# Substitutions in a nanobody against a Streptomyces SnoaL-like protein

The target was a SnoaL-like domain-containing protein from Streptomyces.

Target sequence: MELATVLDRLAVDTLVTEYARAVAGGDPEACRPLCVPGAVLDDPVLDVRQENRGRTVPRPEGRDEGPRPYQHLIVNRRVAFERREGEVGDLAVVDADFVTPMRSNGPGRIADTVRGGRYRMRGVRTAEGWRLSEVVAQEVWQGGASVAGPN

Starting nanobody, numbered sequentially: QVKLEESGGGSVQTGGSLRLTCAASGRTSDLQLVGWFRQAPGKEREFVSGIVWSIGIPGYADSVKGRFTISRDNAKNTVDLQMNSLKPEDTAIYYCAALGLGKSDLRASSISYWGQGTQVTVSS

Computed backbone of the complex, before any changes:
Amino acid sequence: MELATVLDRLAVDTLVTEYARAVAGGDPEACRPLCVPGAVLDDPVLDVRQENRGRTVPRPEGRDEGPRPYQHLIVNRRVAFERREGEVGDLAVVDADFVTPMRSNGPGRIADTVRGGRYRMRGVRTAEGWRLSEVVAQEVWQGGASVAGPN
Amino acid sequence: QVKLEESGGGSVQTGGSLRLTCAASGRTSDLQLVGWFRQAPGKEREFVSGIVWSIGIPGYADSVKGRFTISRDNAKNTVDLQMNSLKPEDTAIYYCAALGLGKSDLRASSISYWGQGTQVTVSS
């Protein structure tokens, strides 16, 4: 296995890991350096409508609504290259599963719901290295107690 | 961000050995590779050896394969280059180099972080 091939695959795979850590860490700025400007982020786990559409907006003081990711586990990753010439504009595709324990009541609490689904991600080689250009969640599901359910 | 500090350079005779050490500090958890480049007088910096930071896979330029060995000490965040069977053409300034997040290209222009360099001189 050539070193260059290993580095390309690892670089793309590391972006996926850092994306998962940014989502779980609650730091709105952590995703920005992982992505190209204008990256498509259609990911309900991230909950980034305002933050990814041009501005970071502080959460209103005194409100903490809904469950947040406790951990974000992106697994069963398949990295493929649509173009790998060693040049700017090379393209990668990542298919993966995700499982995300969610918490409702602050740090350190046991997760009481789980969200999961599949990702299609895309990466592009830029002058600064590989970056995410697309993260799209598909087949999203949730397990655990329902707020709107019977009972 | 990341700081790289080299040590271990010096002068030896043909056939001799030297060990270079690079200490990495700062935000090192997302590095892709740490390794060594060298620059001989009048030449461009060239890749010598590198180790994939997360999984420890080494790589070598053809000119040093079999003579140089790269290793990582995870506890100390250091990378060592053991240089055996040195030749006069190995004379150069040796730079520790690192690739950051998303980087995978071993051209000198793509390196994210450089050390200050250490001189290696091999006399005939």

All structures, and all gains or losses of binding, were computed rather than measured.

## Q32K/S54G

The predicted consequence of Q32K/S54G was much weaker binding than that of the starting design, which remained the reference. Binder Gln32, in CDR1, had packed against target Ala11 and hydrogen-bonded to its backbone, while Ser54, in CDR2, had only grazed target Leu10. The mutant could not be placed reliably, so neither substitution could be singled out.

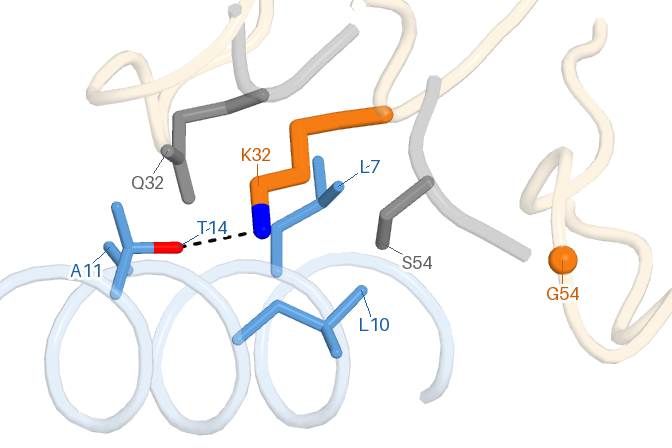
Q32K/S54G near target Leu7, Leu10, Ala11 and Thr14, with old side chains gray, new ones orange and target residues blue. Throughout, dashed lines are the polar contacts of just the one model drawn; the text counts only contacts that most of the models share.

## Q32S/R107L

With Q32S/R107L, binding was expected to stay about level, and the reference was kept. The shorter binder Ser32 lost the hold on target Ala11 and only brushed Leu7. In CDR3, Leu107 gave up a marginal contact with target Gly86. Binder Gly102 and Lys103 also lost their contacts with target Trp130 and Glu128. The contacts did not explain why these losses cost so little.

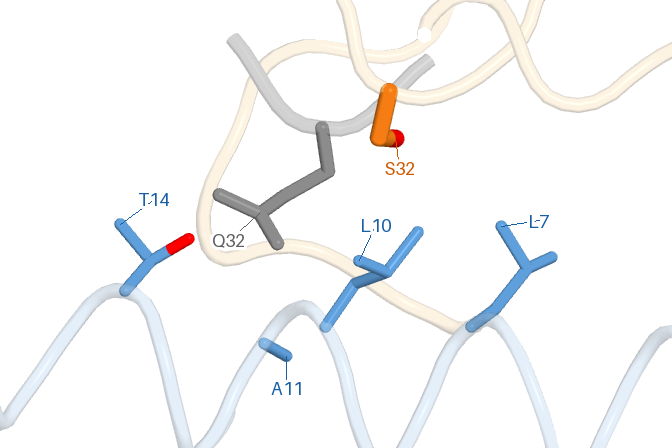
Q32S beside target Leu7, Leu10, Ala11 and Thr14.

## G102M/S104L

G102M/S104L amounted to a large downgrade in predicted binding and was discarded. In the reference CDR3, Gly102 formed a backbone-to-backbone hydrogen bond with target Trp130, and Ser104 hydrogen-bonded to target Asp8, Arg125 and Trp130. Leucine is bulkier than serine and lacks its hydroxyl, so it plausibly disrupted this polar site, although no dependable complex emerged to show it.

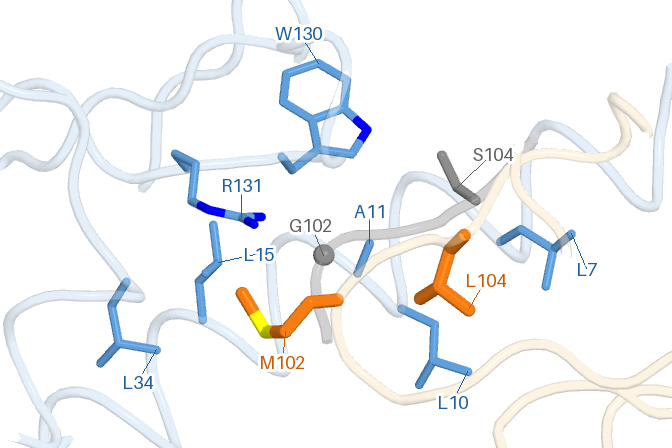
G102M/S104L among target Leu7, Ala11, Leu15, Leu34 and Trp130.

## G102F/R107S

G102F/R107S strengthened predicted binding, and this mutant became the reference. Binder Phe102 kept the backbone hydrogen bond to target Trp130 and added packing against Thr14, Leu15, Glu18, Leu34 and Trp130. Binder Ser107 made no lasting contact, whereas arginine had skimmed target Gly86. The ring probably filled a largely hydrophobic recess that glycine had left empty, though the substitutions were not tested separately.

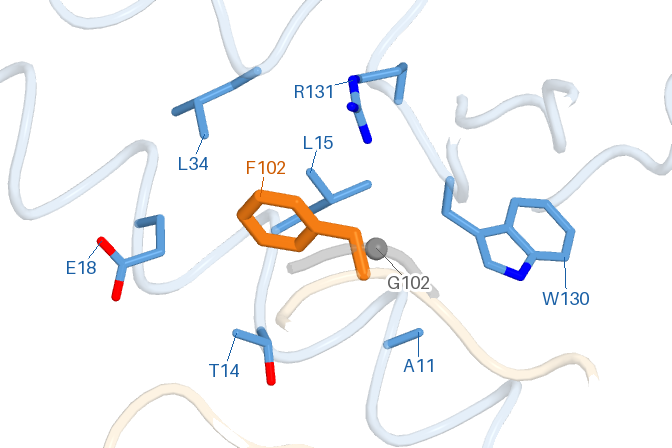
G102F among target Thr14, Leu15, Glu18, Leu34 and Trp130.

## L101K/S110G

Once L101K/S110G was added, binding was expected to increase, and both CDR3 substitutions were carried into the new reference. Binder Leu101 had scarcely reached target Thr14 and Glu18, whereas Lys101 packed against both and formed a salt bridge with Glu18. A long, positively charged side chain appeared to suit this acidic spot, while binder position 110 had no stable contact before or after.

Changes elsewhere may also have contributed: binder Gln32 gained packing on target Ala11 and a hydrogen bond to the Leu7 backbone, and binder Val52 settled against that same leucine.

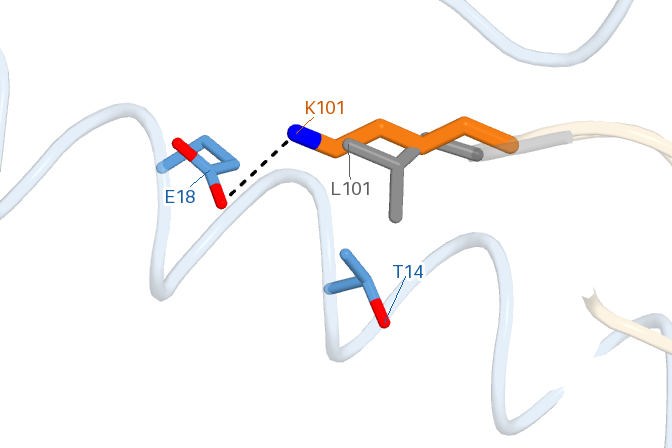
L101K beside target Thr14 and Glu18.

## Q32K/S112D

Q32K/S112D was modelled as a severe downgrade to binding and was not kept. Binder Lys32 exchanged glutamine's contacts with target Leu7 and Ala11 for packing and a hydrogen bond at Thr14, and binder Val52 lost its packing on target Leu7. Position 112 in CDR3 had no persistent contact in either form. The new bond further along the helix apparently could not make up for the lost contacts.

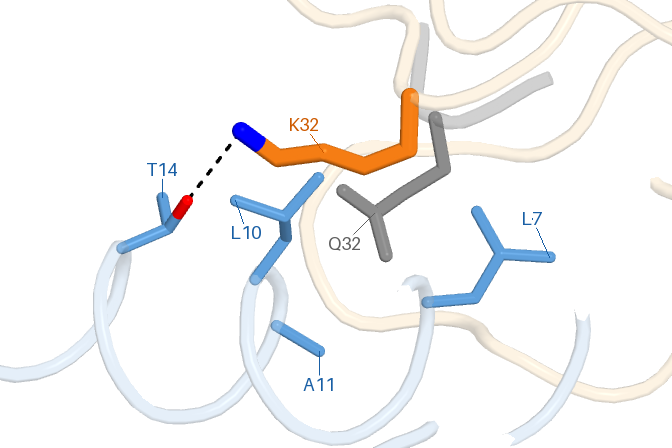
Q32K beside target Leu7, Leu10, Ala11 and Thr14.

## F102L/S104N

The computed result of F102L/S104N was greatly weakened binding, leaving the reference unchanged. No trustworthy arrangement of the complex was found. Leucine at binder position 102 may have filled less of the space around target Leu15 and Leu34. Asparagine at 104, although polar, may have been too large to reproduce serine's hydrogen bonds to target Asp8, Arg125 and Trp130.

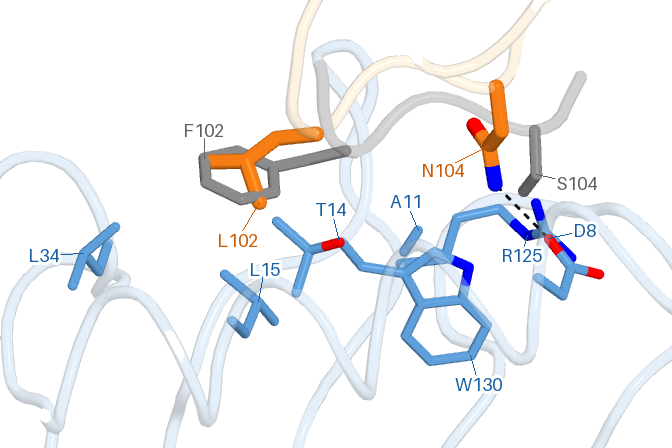
F102L/S104N among target Asp8, Leu15, Leu34, Arg125 and Trp130.

## K103L/D105W

For K103L/D105W, binding was expected to fall far below that of the reference, which was retained. Binder Lys103 had rested against target Glu128, while its CDR3 neighbour Asp105 had no consistent partner. Removing a positive charge beside a glutamate could have been costly, as could crowding the loop with tryptophan, but the mutant's position was too uncertain to tell.

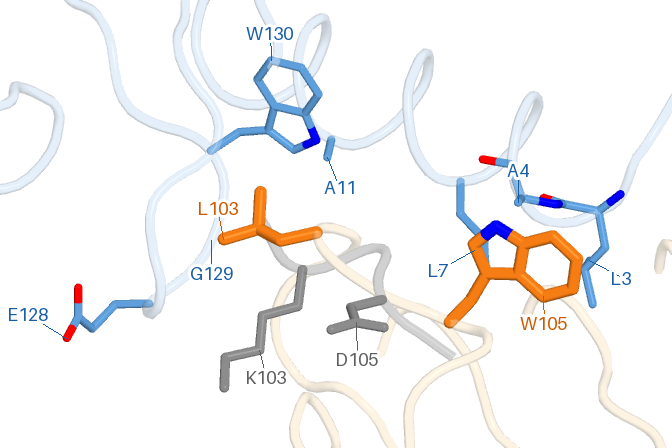
K103L/D105W laid onto the reference pose, near target Leu7, Glu128, Gly129 and Trp130.

## L33Y/K103T

L33Y/K103T represented a major downgrade in predicted binding and was set aside. In CDR1, Tyr33 packed on target Leu3 and Leu7 as leucine had, while binder Thr103 only grazed target Ala11, Glu128 and Gly129. Binder Gln32 gained packing on target Leu10 but lost its hydrogen bond to Leu7, and binder Val52 and Ile55 lost their packing on target Leu7 and Leu10, respectively. The larger ring may have displaced its neighbours, compounding the shorter reach of threonine.

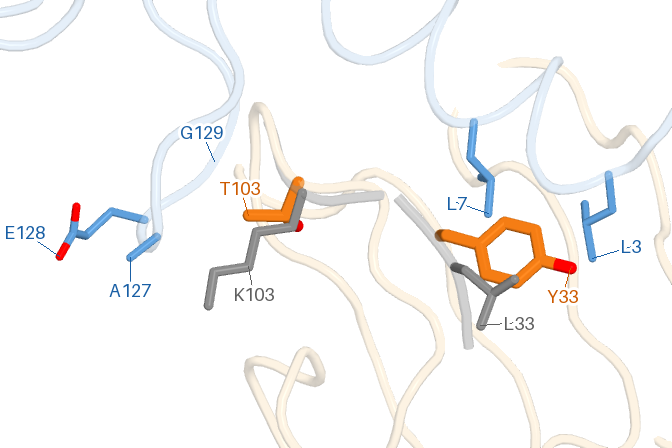
L33Y/K103T near target Leu3, Leu7, Glu128 and Gly129.

## D105G/L106K

D105G/L106K sharply weakened modelled binding and was rejected. Binder Leu106 had packed against target Leu3 and Leu7, but lysine retained only Leu3. Binder Gly105 made a glancing contact with target Arg125. A charged side chain probably suited the two leucines poorly, and glycine may also have loosened CDR3.

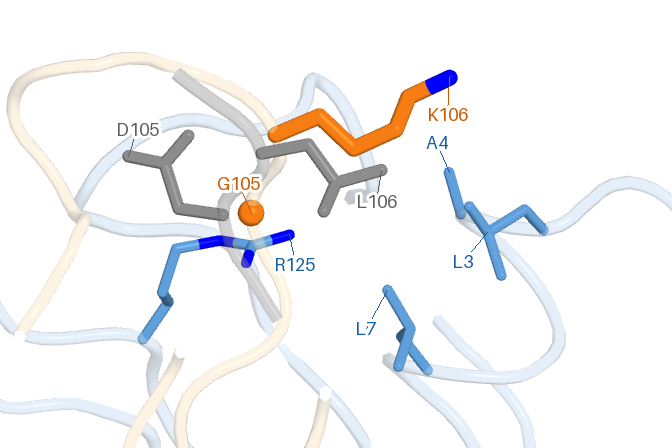
D105G/L106K near target Leu3, Ala4, Leu7 and Arg125.

## V52S/F102L

With V52S/F102L in place, binding was expected to decrease steeply, so the reference stood. Binder Val52 had packed on target Val6 and Leu7, whereas serine merely brushed Leu3 and Leu10. Binder Leu102 kept the backbone bond to target Trp130 and the packing on Thr14 and Leu15, but lost Glu18 and Leu34. Binder Gln32, Ile55 and Leu106 lost contacts too. Both substitutions removed nonpolar surface, and either could have driven the decline.

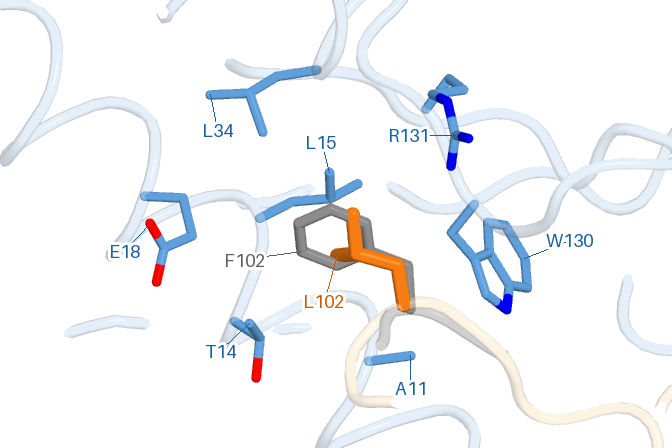
F102L among target Thr14, Leu15, Glu18, Leu34 and Trp130.

## S107R/S112D

S107R/S112D was essentially neutral for predicted binding and was not adopted. The restored binder Arg107 formed a salt bridge with target Glu87 and a hydrogen bond to the Gly86 backbone, while binder Asp112 remained unengaged. Binder Gln32 and Lys103 gained packing on target Leu7 and Gly129, respectively. These additions brought no clear benefit, perhaps because polar contacts must compete with water. The tolerance of Asp112 here suggested that Lys32 had been the main liability in Q32K/S112D.

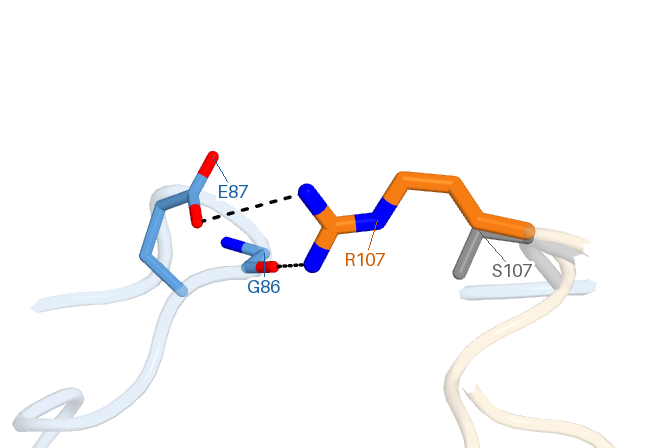
S107R beside target Gly86 and Glu87.

## V52Y/G59E

The predicted consequence of V52Y/G59E was far weaker binding, and both CDR2 substitutions were dropped. In the reference, binder Val52 lay against target Val6 and Leu7, and binder Gly59 just reached target Leu3. The mutant had no well-defined binding mode. Tyrosine may have overfilled the valine site, or glutamate may have brought a charge too near the hydrophobic helix face.

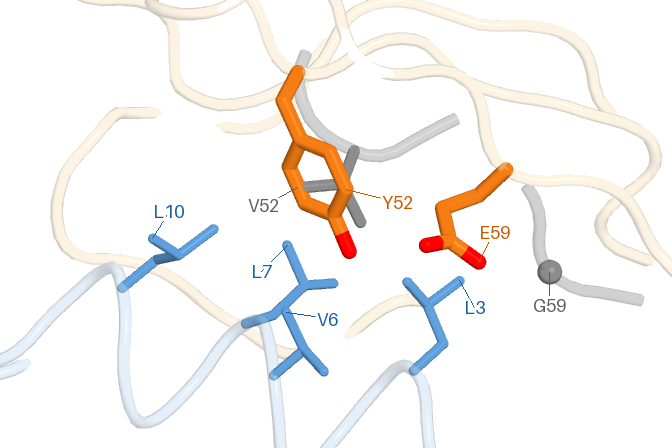
V52Y/G59E near target Leu3, Val6, Leu7 and Leu10.

## Q32Y/S112N

Once Q32Y/S112N was introduced, binding was expected to drop greatly, and the reference was kept. The complex could not be modelled with confidence. Because binder Ser112 had no regular partner, the likelier cause was binder Tyr32, whose rigid ring may not have fitted where glutamine met target Leu7 and Ala11.

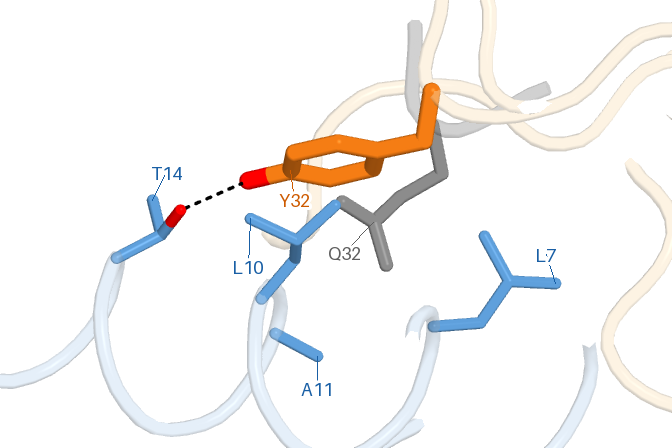
Q32Y beside target Leu7, Leu10, Ala11 and Thr14.

## L33V/I55V

L33V/I55V was a large downgrade in computed binding and was not carried forward. Binder Val33 still packed on target Leu7 but no longer on Leu3, and binder Val55 lost isoleucine's contact with target Leu10. Binder Gln32 also lost its packing on target Ala11. Both substitutions preserved hydrophobic character, which suggested that reach also mattered along this helix.

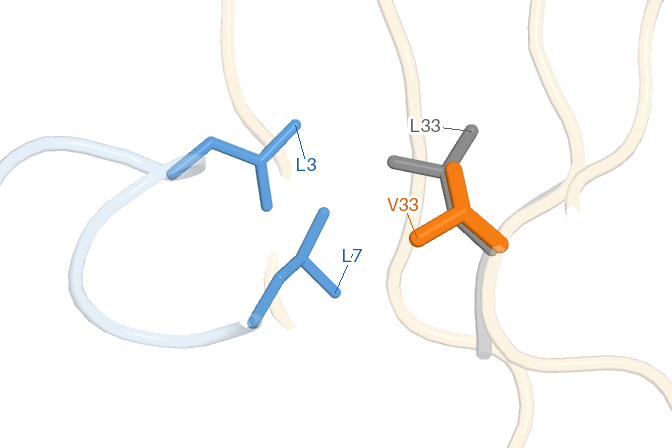
L33V beside target Leu3 and Leu7.

## F102L/S104R

F102L/S104R severely weakened predicted binding and did not replace the reference. No credible complex was obtained. Arginine at binder position 104 could in principle pair with target Asp8, but it would bring bulk and like charge close to target Arg125. Its effect could not be separated from the loss of the binder's Phe102 ring.

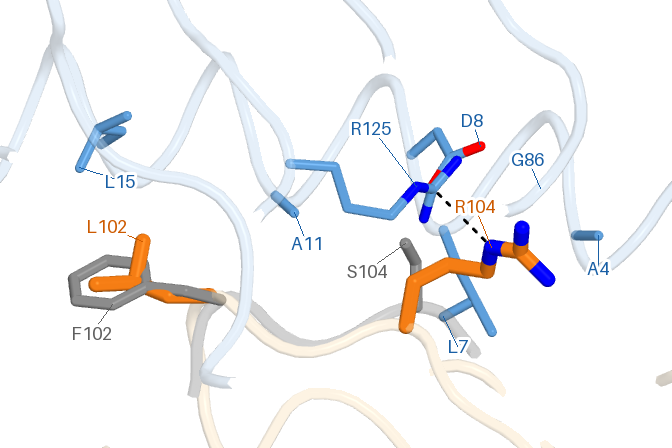
F102L/S104R near target Leu7, Asp8, Ala11, Leu15 and Arg125.

## The G102F/R107S/L101K/S110G design

The best design overall combined G102F/R107S with L101K/S110G. Its predicted binding was far better than that of the starting nanobody, and its interface was modelled with moderate confidence.

Final sequence: QVKLEESGGGSVQTGGSLRLTCAASGRTSDLQLVGWFRQAPGKEREFVSGIVWSIGIPGYADSVKGRFTISRDNAKNTVDLQMNSLKPEDTAIYYCAALGKFKSDLSASGISYWGQGTQVTVSS

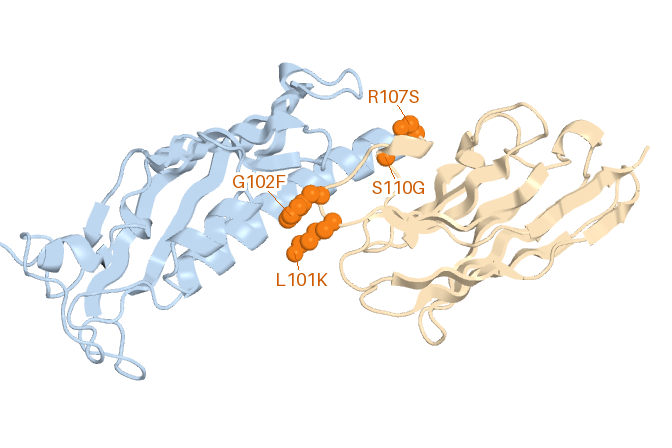
The whole final complex, with the target pale blue, the binder pale orange and side chains that differ from the start as orange spheres.

The predictions favored a binder that covered the helical face formed by target Leu3, Val6, Leu7 and Leu10 with closely fitting hydrophobic side chains. The binder supplied these through Leu33, framework Phe47, Val52, Ile55 and Leu106, and mutants that shortened, enlarged or charged this group fared much worse. At neighbouring binder position 32, glutamine reached the helix backbone. Serine was tolerated there in the starting background, whereas mutants with lysine or tyrosine were strongly disfavored.

In CDR3, the favored pattern was a lysine at 101 paired with target Glu18, an aromatic ring at 102 reaching target Leu15 and Leu34, and a backbone bond from 102 to target Trp130. It continued with a lysine at 103 beside target Glu128 and a small hydroxyl side chain at 104, the residue that bonded to target Asp8, Arg125 and Trp130. Extra polar contacts from binder position 107 offered no evident gain.

Because substitutions came in pairs, these preferences remained inferences. Within that limit, the predictions favored keeping the hydrophobic fit intact and avoiding both a smaller side chain than phenylalanine at binder position 102 and a larger one than serine at 104.